Engineer: What is the target, and where does the binder sit?

Analyst: It is the C-terminal domain of a bacterial AMP-binding enzyme. A nanobody lies against a patch of helix, strand and loops, mainly through its CDR3 loop. All structures and binding changes here are computed predictions, with no lab measurement behind them.

Engineer: Here are the sequences, numbered sequentially along each chain, without antibody numbering.

Target: MIIRGGENVYCVEVENALFTHPEVTDAAVVGIPDRILGEEVGAVIQVRSQATLSEEALRHYLSERLAAFKVPCRIEMLREPLPRNANGKILKAELKLRFIAADTPSR

Starting nanobody: QVQLQESGGGLVQAGGSLRLSCAASGRTFSLYAMGWFRQAPGKEREFVATIILIDDSTYYTDSVKGRFTISRDNAKNTVYLQMNSLKPDDTAVYYCAAKDPGGPRGIVPDNYAYWGQGTQVTVSS

The two are predicted to dock like this:
């Protein structure tokens, strides 16, 4: 569960909406630390084809299916498989770190 | 180790109905999902509907919502696709597919391990 500006966002609800997209092979939704909201919604998406699916098109698709505060504001699209442990569970801590590292200012 | 056989295709007038069946045999007791894909001439195979076998959750592509219903027979390893209000755009070869547990959860064809030979559905105007 992600708490975004006092609103509850369940990762599985957002992930299930993503899984219905015909160009999405796999997806994971994580909370990202945010100074104002406490958390914001991030998604890492494995796409099926060459980069014909844009971030904006995917947000539009989700906005037709989810309340606005649940739509990920941070999206990263990959062609490679998402990281999983030996039991097949997605390593969401690694995915969250991708967003945190991108936010860290260089010195 | 899983074989899938579709039946129930045919020629139907626009606005009509068809019911497709997919019988699964072999090592079917551990399957995660079964579903339907379709391929029109000159197009890529596209997702139509899937059912998750543990809880009967169903998912549909937008163009068939409200018209198609996926279901299964608990006593048989059989999944059905009830297709109502058929349109010429529904014309395609319909393939039954099945997914093992684990791995990527998107509805793309690459995530499904087992495939039937397909059954032709033709909707005339």
């Amino acid at each position: 569960m992600i708490i975004r500006g006092g609103e509850n966002v369940y990762c599985v609800e957002v992930e299930n909406a993503l899984f219905t997209h015909p160009e999405v092979t796999d997806a994971a939704v994580v909370g990202i630390p945010d100074r104002i909201l406490g958390e914001e919604v991030g998604a890492v998406i494995q796409v099926r084809s060459q980069a014909t699916l844009s971030e904006e098109a995917l947000r539009h698709y989700l906005s037709e299916r989810l309340a606005a505060f649940k739509v990920p504001c941070r999206i990263e699209m990959l062609r490679e498989p998402l990281p999983r442990n030996a039991n097949g569970k997605i390593l969401k801590a690694e995915l969250k770190l991708r967003f945190i590292a991108a936010d860290t200012p260089s010195r | 180790q899983v074989q899938l056989q579709e039946s129930g295709g045919g020629l139907v007038q626009a606005g009509g109905s068809l019911r497709l069946s997919c019988a699964a045999s072999g090592r079917t007791f551990s399957l995660y999902a079964m579903g339907w894909f379709r391929q029109a001439p000159g197009k890529e195979r596209e997702f139509v509907a899937t059912i998750i076998l543990i809880d009967d959750s169903t998912y549909y592509t937008d163009s068939v919502k409200g018209r198609f219903t996926i279901s299964r027979d608990n006593a048989k390893n059989t999944v059905y696709l009830q297709m109502n209000s058929l349109k010429p755009d529904d014309t395609a070869v319909y393939y039954c597919a099945a997914k093992d547990p684990g791995g990527p959860r998107g509805i793309v064809p690459d995530n499904y391990a087992y495939w039937g030979q397909g059954t032709q559905v033709t909707v005339s105007s």

Each design modifies the best so far, the parent. What does Gly103Ala + Asp110Glu do?

Analyst: In CDR3, Gly103 makes a backbone hydrogen bond to the target's Arg84, while Asp110 has no steady partner. The pair is predicted to be beneficial and becomes the parent. Glu110 forms a salt bridge with the target's Arg48, probably helped by its longer reach. That may outweigh two lost bonds, position 103's to Arg84 and binder Arg105's to target Asp26.

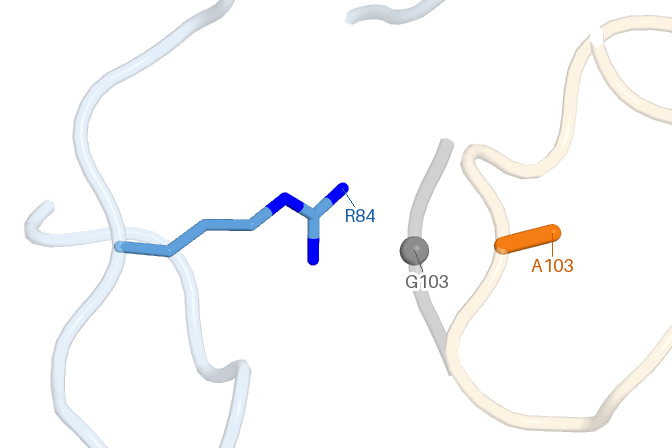
Gly103Ala near target Arg84, with the old side chain gray, the new one orange and target residues blue. Each close-up shows one of several predicted models, with close polar atoms joined by dashes; the text follows the consensus of the predictions, so the two can differ.

Engineer: What about Arg105Gly + Asn111Glu?

Analyst: Arg105 rests on the target's Phe19, and Asn111 hydrogen-bonds to the backbone of target Thr25. The predicted effect is strongly negative, and no reliable pose emerges. Glycine removes the packing side chain and glutamate adds charge near the acidic Asp26, so either could be responsible.

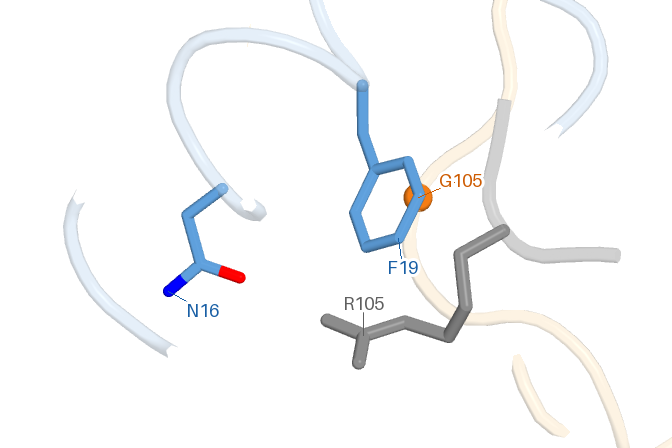
Arg105Gly laid onto the parent's pose, with target Asn16 and Phe19.

Engineer: And Tyr59Arg + Ile107His?

Analyst: Tyr59, in CDR2, leans on the target's Thr20. Ile107 covers target Thr20, His21 and Pro22 and shares a backbone hydrogen bond with Phe19. This design is predicted to be deleterious. Arg59 only grazes target Asn16, and His107 packs against Phe19 alone. Arg105 regains its Asp26 bond, but the lost packing probably matters more.

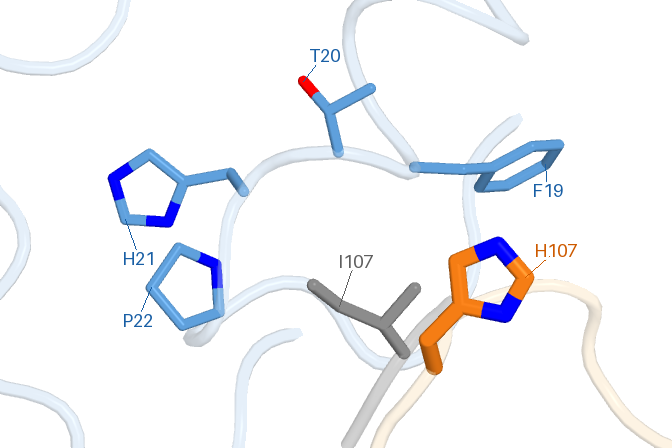
Ile107His beside target Phe19, Thr20, His21 and Pro22.

Engineer: How does Tyr59Val + Pro104Ile fare?

Analyst: Tyr59 touches Thr20, and Pro104 lies across the target's Thr25 and Asp26. The swaps are predicted to destabilize the complex greatly. Val59 still reaches Thr20, but Ile104 keeps only Asp26, and Ile107 loses its backbone bond to Phe19. A bulky branched residue at 104 may displace the loop.

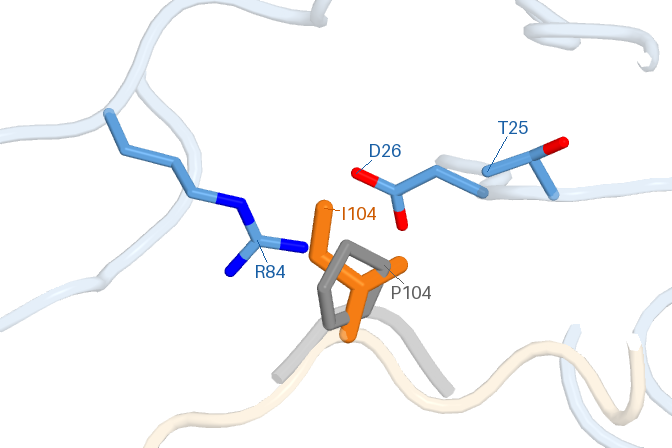
Pro104Ile with target Thr25, Asp26 and Arg84.

Engineer: What happens with Arg105Met + Val108Leu?

Analyst: Arg105 contacts Phe19, and Val108 sits against Thr25 and Arg48. The predicted effect is sharply negative, leaving the pose uncertain. Methionine lacks arginine's charged tip and leucine needs more room than valine, but their effects can't be separated.

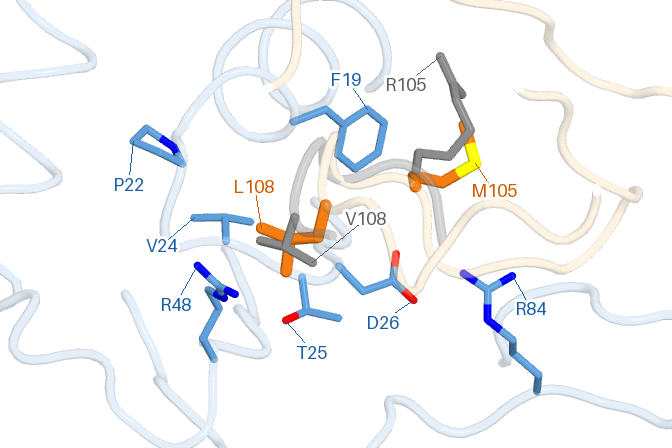
Val108Leu + Arg105Met among target Phe19, Thr25, Arg48 and their neighbors.

Engineer: And Arg105His + Asn111His?

Analyst: The parent's residues meet Phe19 and the Thr25 backbone, respectively. The pair is predicted to be highly deleterious. Without a dependable pose, I can only suggest that rigid rings substitute poorly for these flexible polar side chains.

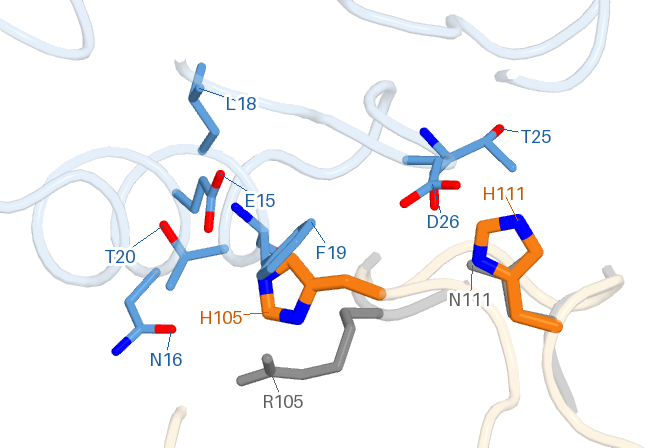
Arg105His + Asn111His laid onto the parent's pose, near target Phe19, Thr25 and Asp26.

Engineer: What does Pro109Ser + Glu110Asp do?

Analyst: Pro109 brushes Arg48, and Glu110 forms the salt bridge with it. The predicted effect is negative. Neither new residue holds a steady contact, and Val108 also loses Arg48. Shortening the acid while loosening the backbone may let this stretch drift away.

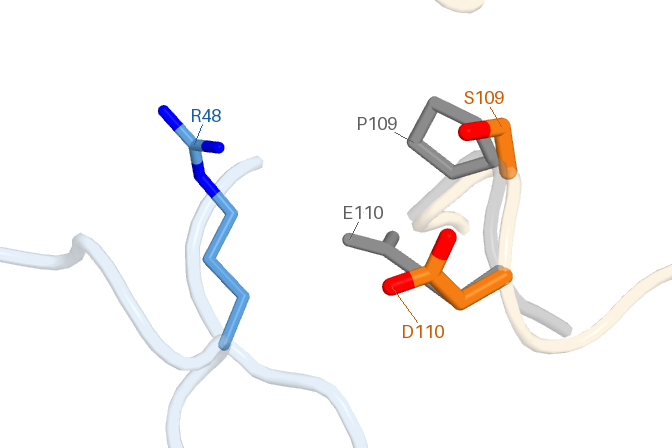
Glu110Asp + Pro109Ser beside target Arg48.

Engineer: How about Val108Gly + Asn111Gln?

Analyst: Val108 packs against Thr25 and Arg48, and Asn111 bonds to the Thr25 backbone. This design is predicted to destabilize the complex severely, with no clear placement of the binder. Glycine probably leaves a gap and a floppier loop, though the longer glutamine may contribute.

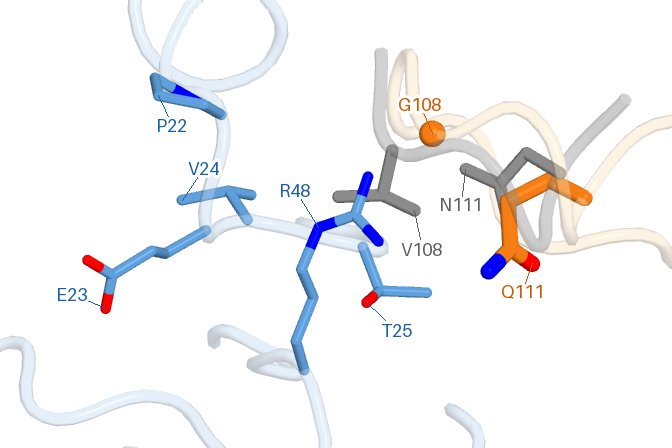
Val108Gly + Asn111Gln near target Val24, Thr25 and Arg48.

Engineer: And Gly102Asn + Val108Pro?

Analyst: Gly102 has no lasting contact, while Val108 touches Thr25 and Arg48. The pair is predicted to stabilize the complex and becomes the parent. Pro108 keeps both contacts and adds target Val24, Asn102 skims target Arg84 and Gly88, and Arg105 recovers its backbone bond to Asp26. Proline may both fill the surface and stiffen the loop, though Asn102 could share the credit.

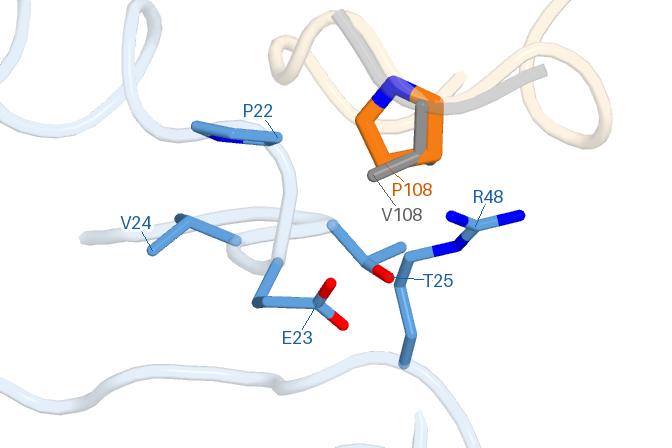
Val108Pro against target Pro22, Glu23, Val24, Thr25 and Arg48.

Engineer: What about Arg105Ser + Pro108Val?

Analyst: Arg105 now bonds to Asp26 and packs against Phe19 and Arg84, despite sharing the latter's charge. Pro108 covers Val24, Thr25 and Arg48. The predicted effect is strongly negative. Ser105 retains only Phe19, Val108 gives up Val24, and Ile107 loses Pro22. Valine served in earlier parents, so I suspect the short serine accounts for much of the drop.

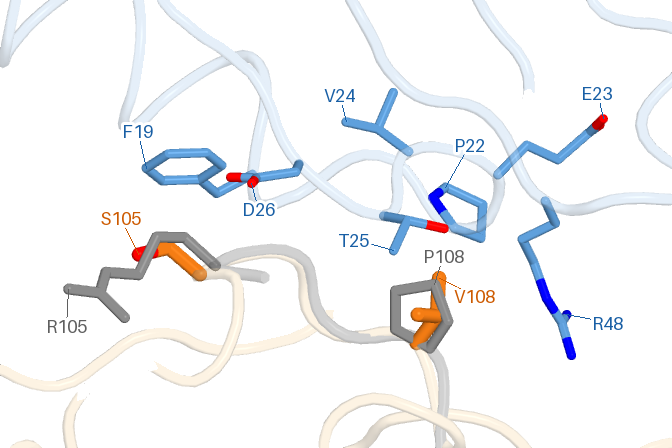
Pro108Val + Arg105Ser with target Phe19, Val24, Thr25, Asp26 and Arg48.

Engineer: How does Arg105Phe + Asn111Tyr fare?

Analyst: Arg105 spans Phe19, Asp26 and Arg84, and Asn111 bonds to Thr25. The swaps are predicted to be very deleterious, and no trustworthy pose results. Two bulky rings may simply crowd this surface.

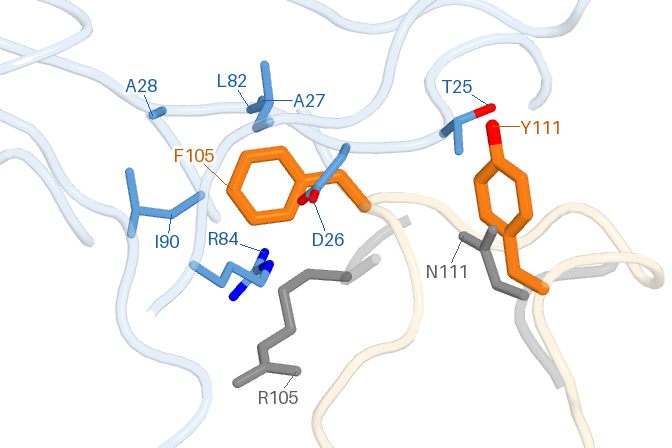
Arg105Phe + Asn111Tyr laid onto the parent's pose, near target Thr25, Asp26 and Arg84.

Engineer: And Gly106Thr + Asn111Thr?

Analyst: Both old residues hydrogen-bond to the Thr25 backbone, Gly106 through its own backbone. The pair is predicted to destabilize the complex greatly. Thr106 touches Phe19, Val24 and Thr25 and still bonds to that backbone, while Thr111 hardly reaches Thr25. Despite new contacts elsewhere, Pro104 loses Thr25 and Arg105 loses its Asp26 bond. A side chain at 106 may wedge the loop out of position.

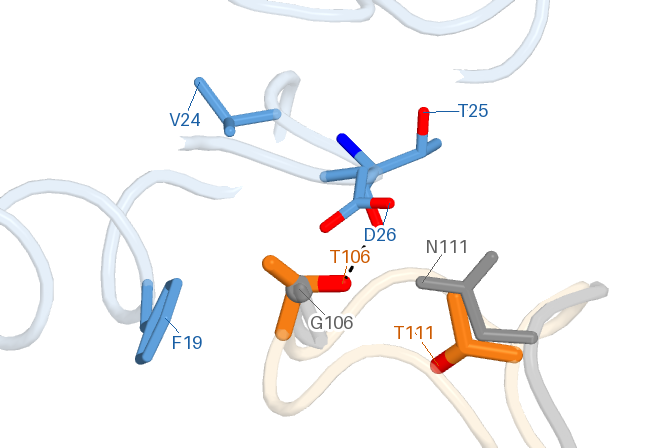
Gly106Thr + Asn111Thr beside target Phe19, Val24, Thr25 and Asp26.

Engineer: What does Ile54Ser + Glu110Asp do?

Analyst: Ile54, in CDR2, has no steady target contact, and Glu110 pairs with Arg48. The predicted effect is negative. Yet Asp110 keeps the salt bridge and Ser54 stays clear of the target, so the contacts don't explain it.

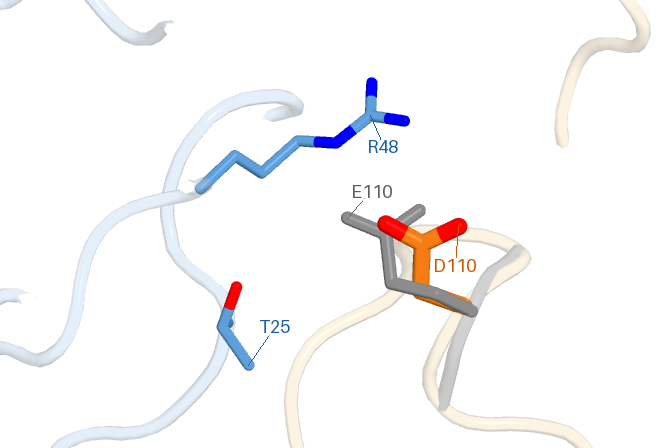
Glu110Asp with target Thr25 and Arg48.

Engineer: What about Arg105Tyr + Pro109Lys?

Analyst: Arg105 engages Phe19, Asp26 and Arg84, while Pro109 just grazes Arg48. This design is predicted to be strongly deleterious. Tyr105 keeps those partners and adds target Ile90, and Lys109 finds none. The contacts hardly account for the drop, but losing positive charge near Asp26 or adding it near Arg48 might.

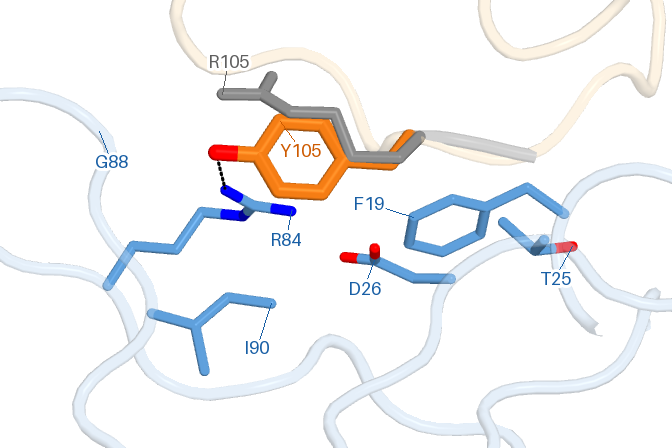
Arg105Tyr among target Phe19, Thr25, Asp26, Arg84, Gly88 and Ile90.

Engineer: And Tyr59Glu + Gly106Ala?

Analyst: In this parent, Tyr59 packs against Asn16 and hydrogen-bonds to it, and Gly106 pairs with the Thr25 backbone. The predicted effect is heavily negative, with no settled pose. Even a methyl group may be too much at 106, although the new charge at 59 could also hurt.

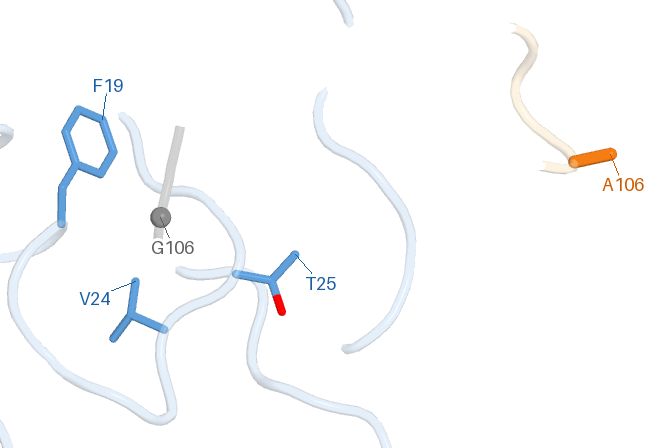
Gly106Ala laid onto the parent's pose, beside target Phe19, Val24 and Thr25.

Engineer: How about Arg105Phe + Ile107Glu?

Analyst: Arg105 contacts Phe19, Asp26 and Arg84, and Ile107 covers Thr20, His21 and Pro22. The swaps are predicted to destabilize the complex severely, and the pose is unreliable. Besides the loss of arginine, burying an acid where isoleucine packed is probably costly.

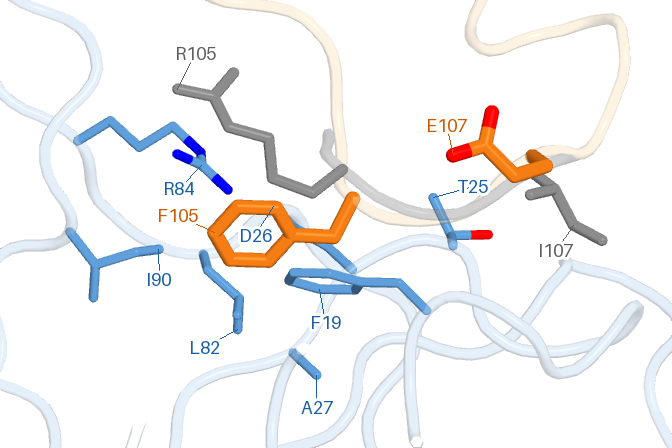
Arg105Phe + Ile107Glu laid onto the parent's pose, near target Phe19, Asp26 and Arg84.

Engineer: What happens with Pro104Gly + Glu110Asp?

Analyst: Pro104 lies on Thr25 and Asp26, and Glu110 pairs with Arg48. The design is predicted to be neutral, so the parent stays. Gly104 makes only light contact, but Asp110 keeps the bridge and packs against Thr25 and Arg48. Arg105 gains a backbone bond with Thr25, and Asn111 packs against it too. A more flexible loop may settle enough to offset the loss.

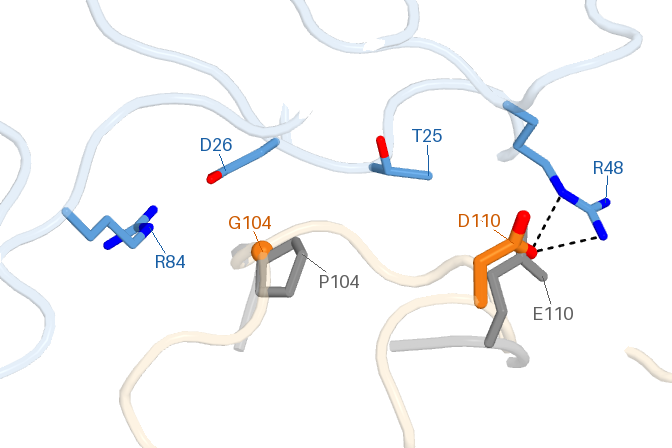
Glu110Asp + Pro104Gly with target Thr25, Asp26, Arg48 and Arg84.

Engineer: And Tyr59His + Asn111Thr?

Analyst: Tyr59 bonds to Asn16, and Asn111 to the Thr25 backbone. The pair is predicted to be beneficial and is carried forward. His59 rests on Thr20 and Thr111 on Thr25, so compact packing seems to compensate for both hydrogen bonds. Thr111 being tolerated here also points to Gly106Thr as the likelier problem in their earlier pairing.

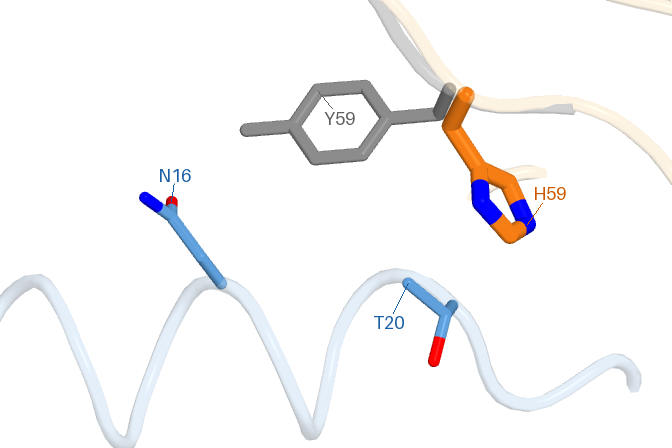
Tyr59His beside target Asn16 and Thr20.

Engineer: Which design is best overall?

Analyst: That one, with Tyr59His + Gly102Asn + Gly103Ala + Val108Pro + Asp110Glu + Asn111Thr. Its modelled interface is confident, and it is predicted to bind far better than the start.

Its sequence: QVQLQESGGGLVQAGGSLRLSCAASGRTFSLYAMGWFRQAPGKEREFVATIILIDDSTHYTDSVKGRFTISRDNAKNTVYLQMNSLKPDDTAVYYCAAKDPNAPRGIPPETYAYWGQGTQVTVSS

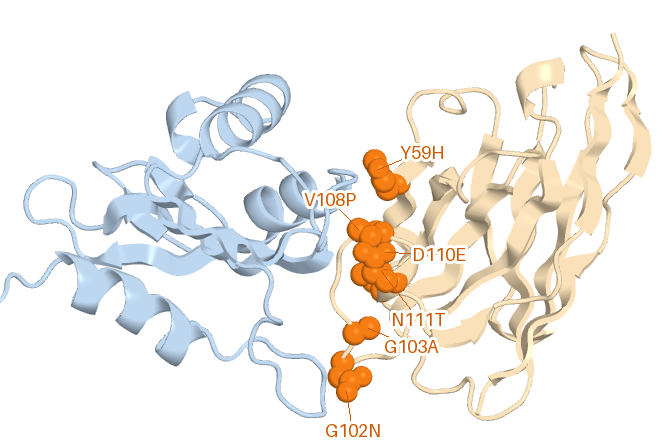
The whole final complex, with the target pale blue, the binder pale orange and side chains that differ from the start as orange spheres.

Engineer: So what does this target want?

Analyst: The predictions favor a CDR3 fitted closely around the target's Thr25. On the binder, they favor arginine at 105, reaching Phe19, Asp26, Arg84 and Gly88, and glycine at 106 for close backbone pairing. Every design replacing either fares much worse, though always alongside a second swap.

They also favor nonpolar packing from Ile107 on His21 and Pro22, and from Pro108 on Val24, Thr25 and Arg48. Position 110 suits an acid facing Arg48, with glutamate the safer choice. Proline or glycine fits at 104, threonine or asparagine at 111, and histidine or tyrosine at 59. They argue against bulk at 104 or 111, polar residues at 107, charge at 59 and giving up Pro109.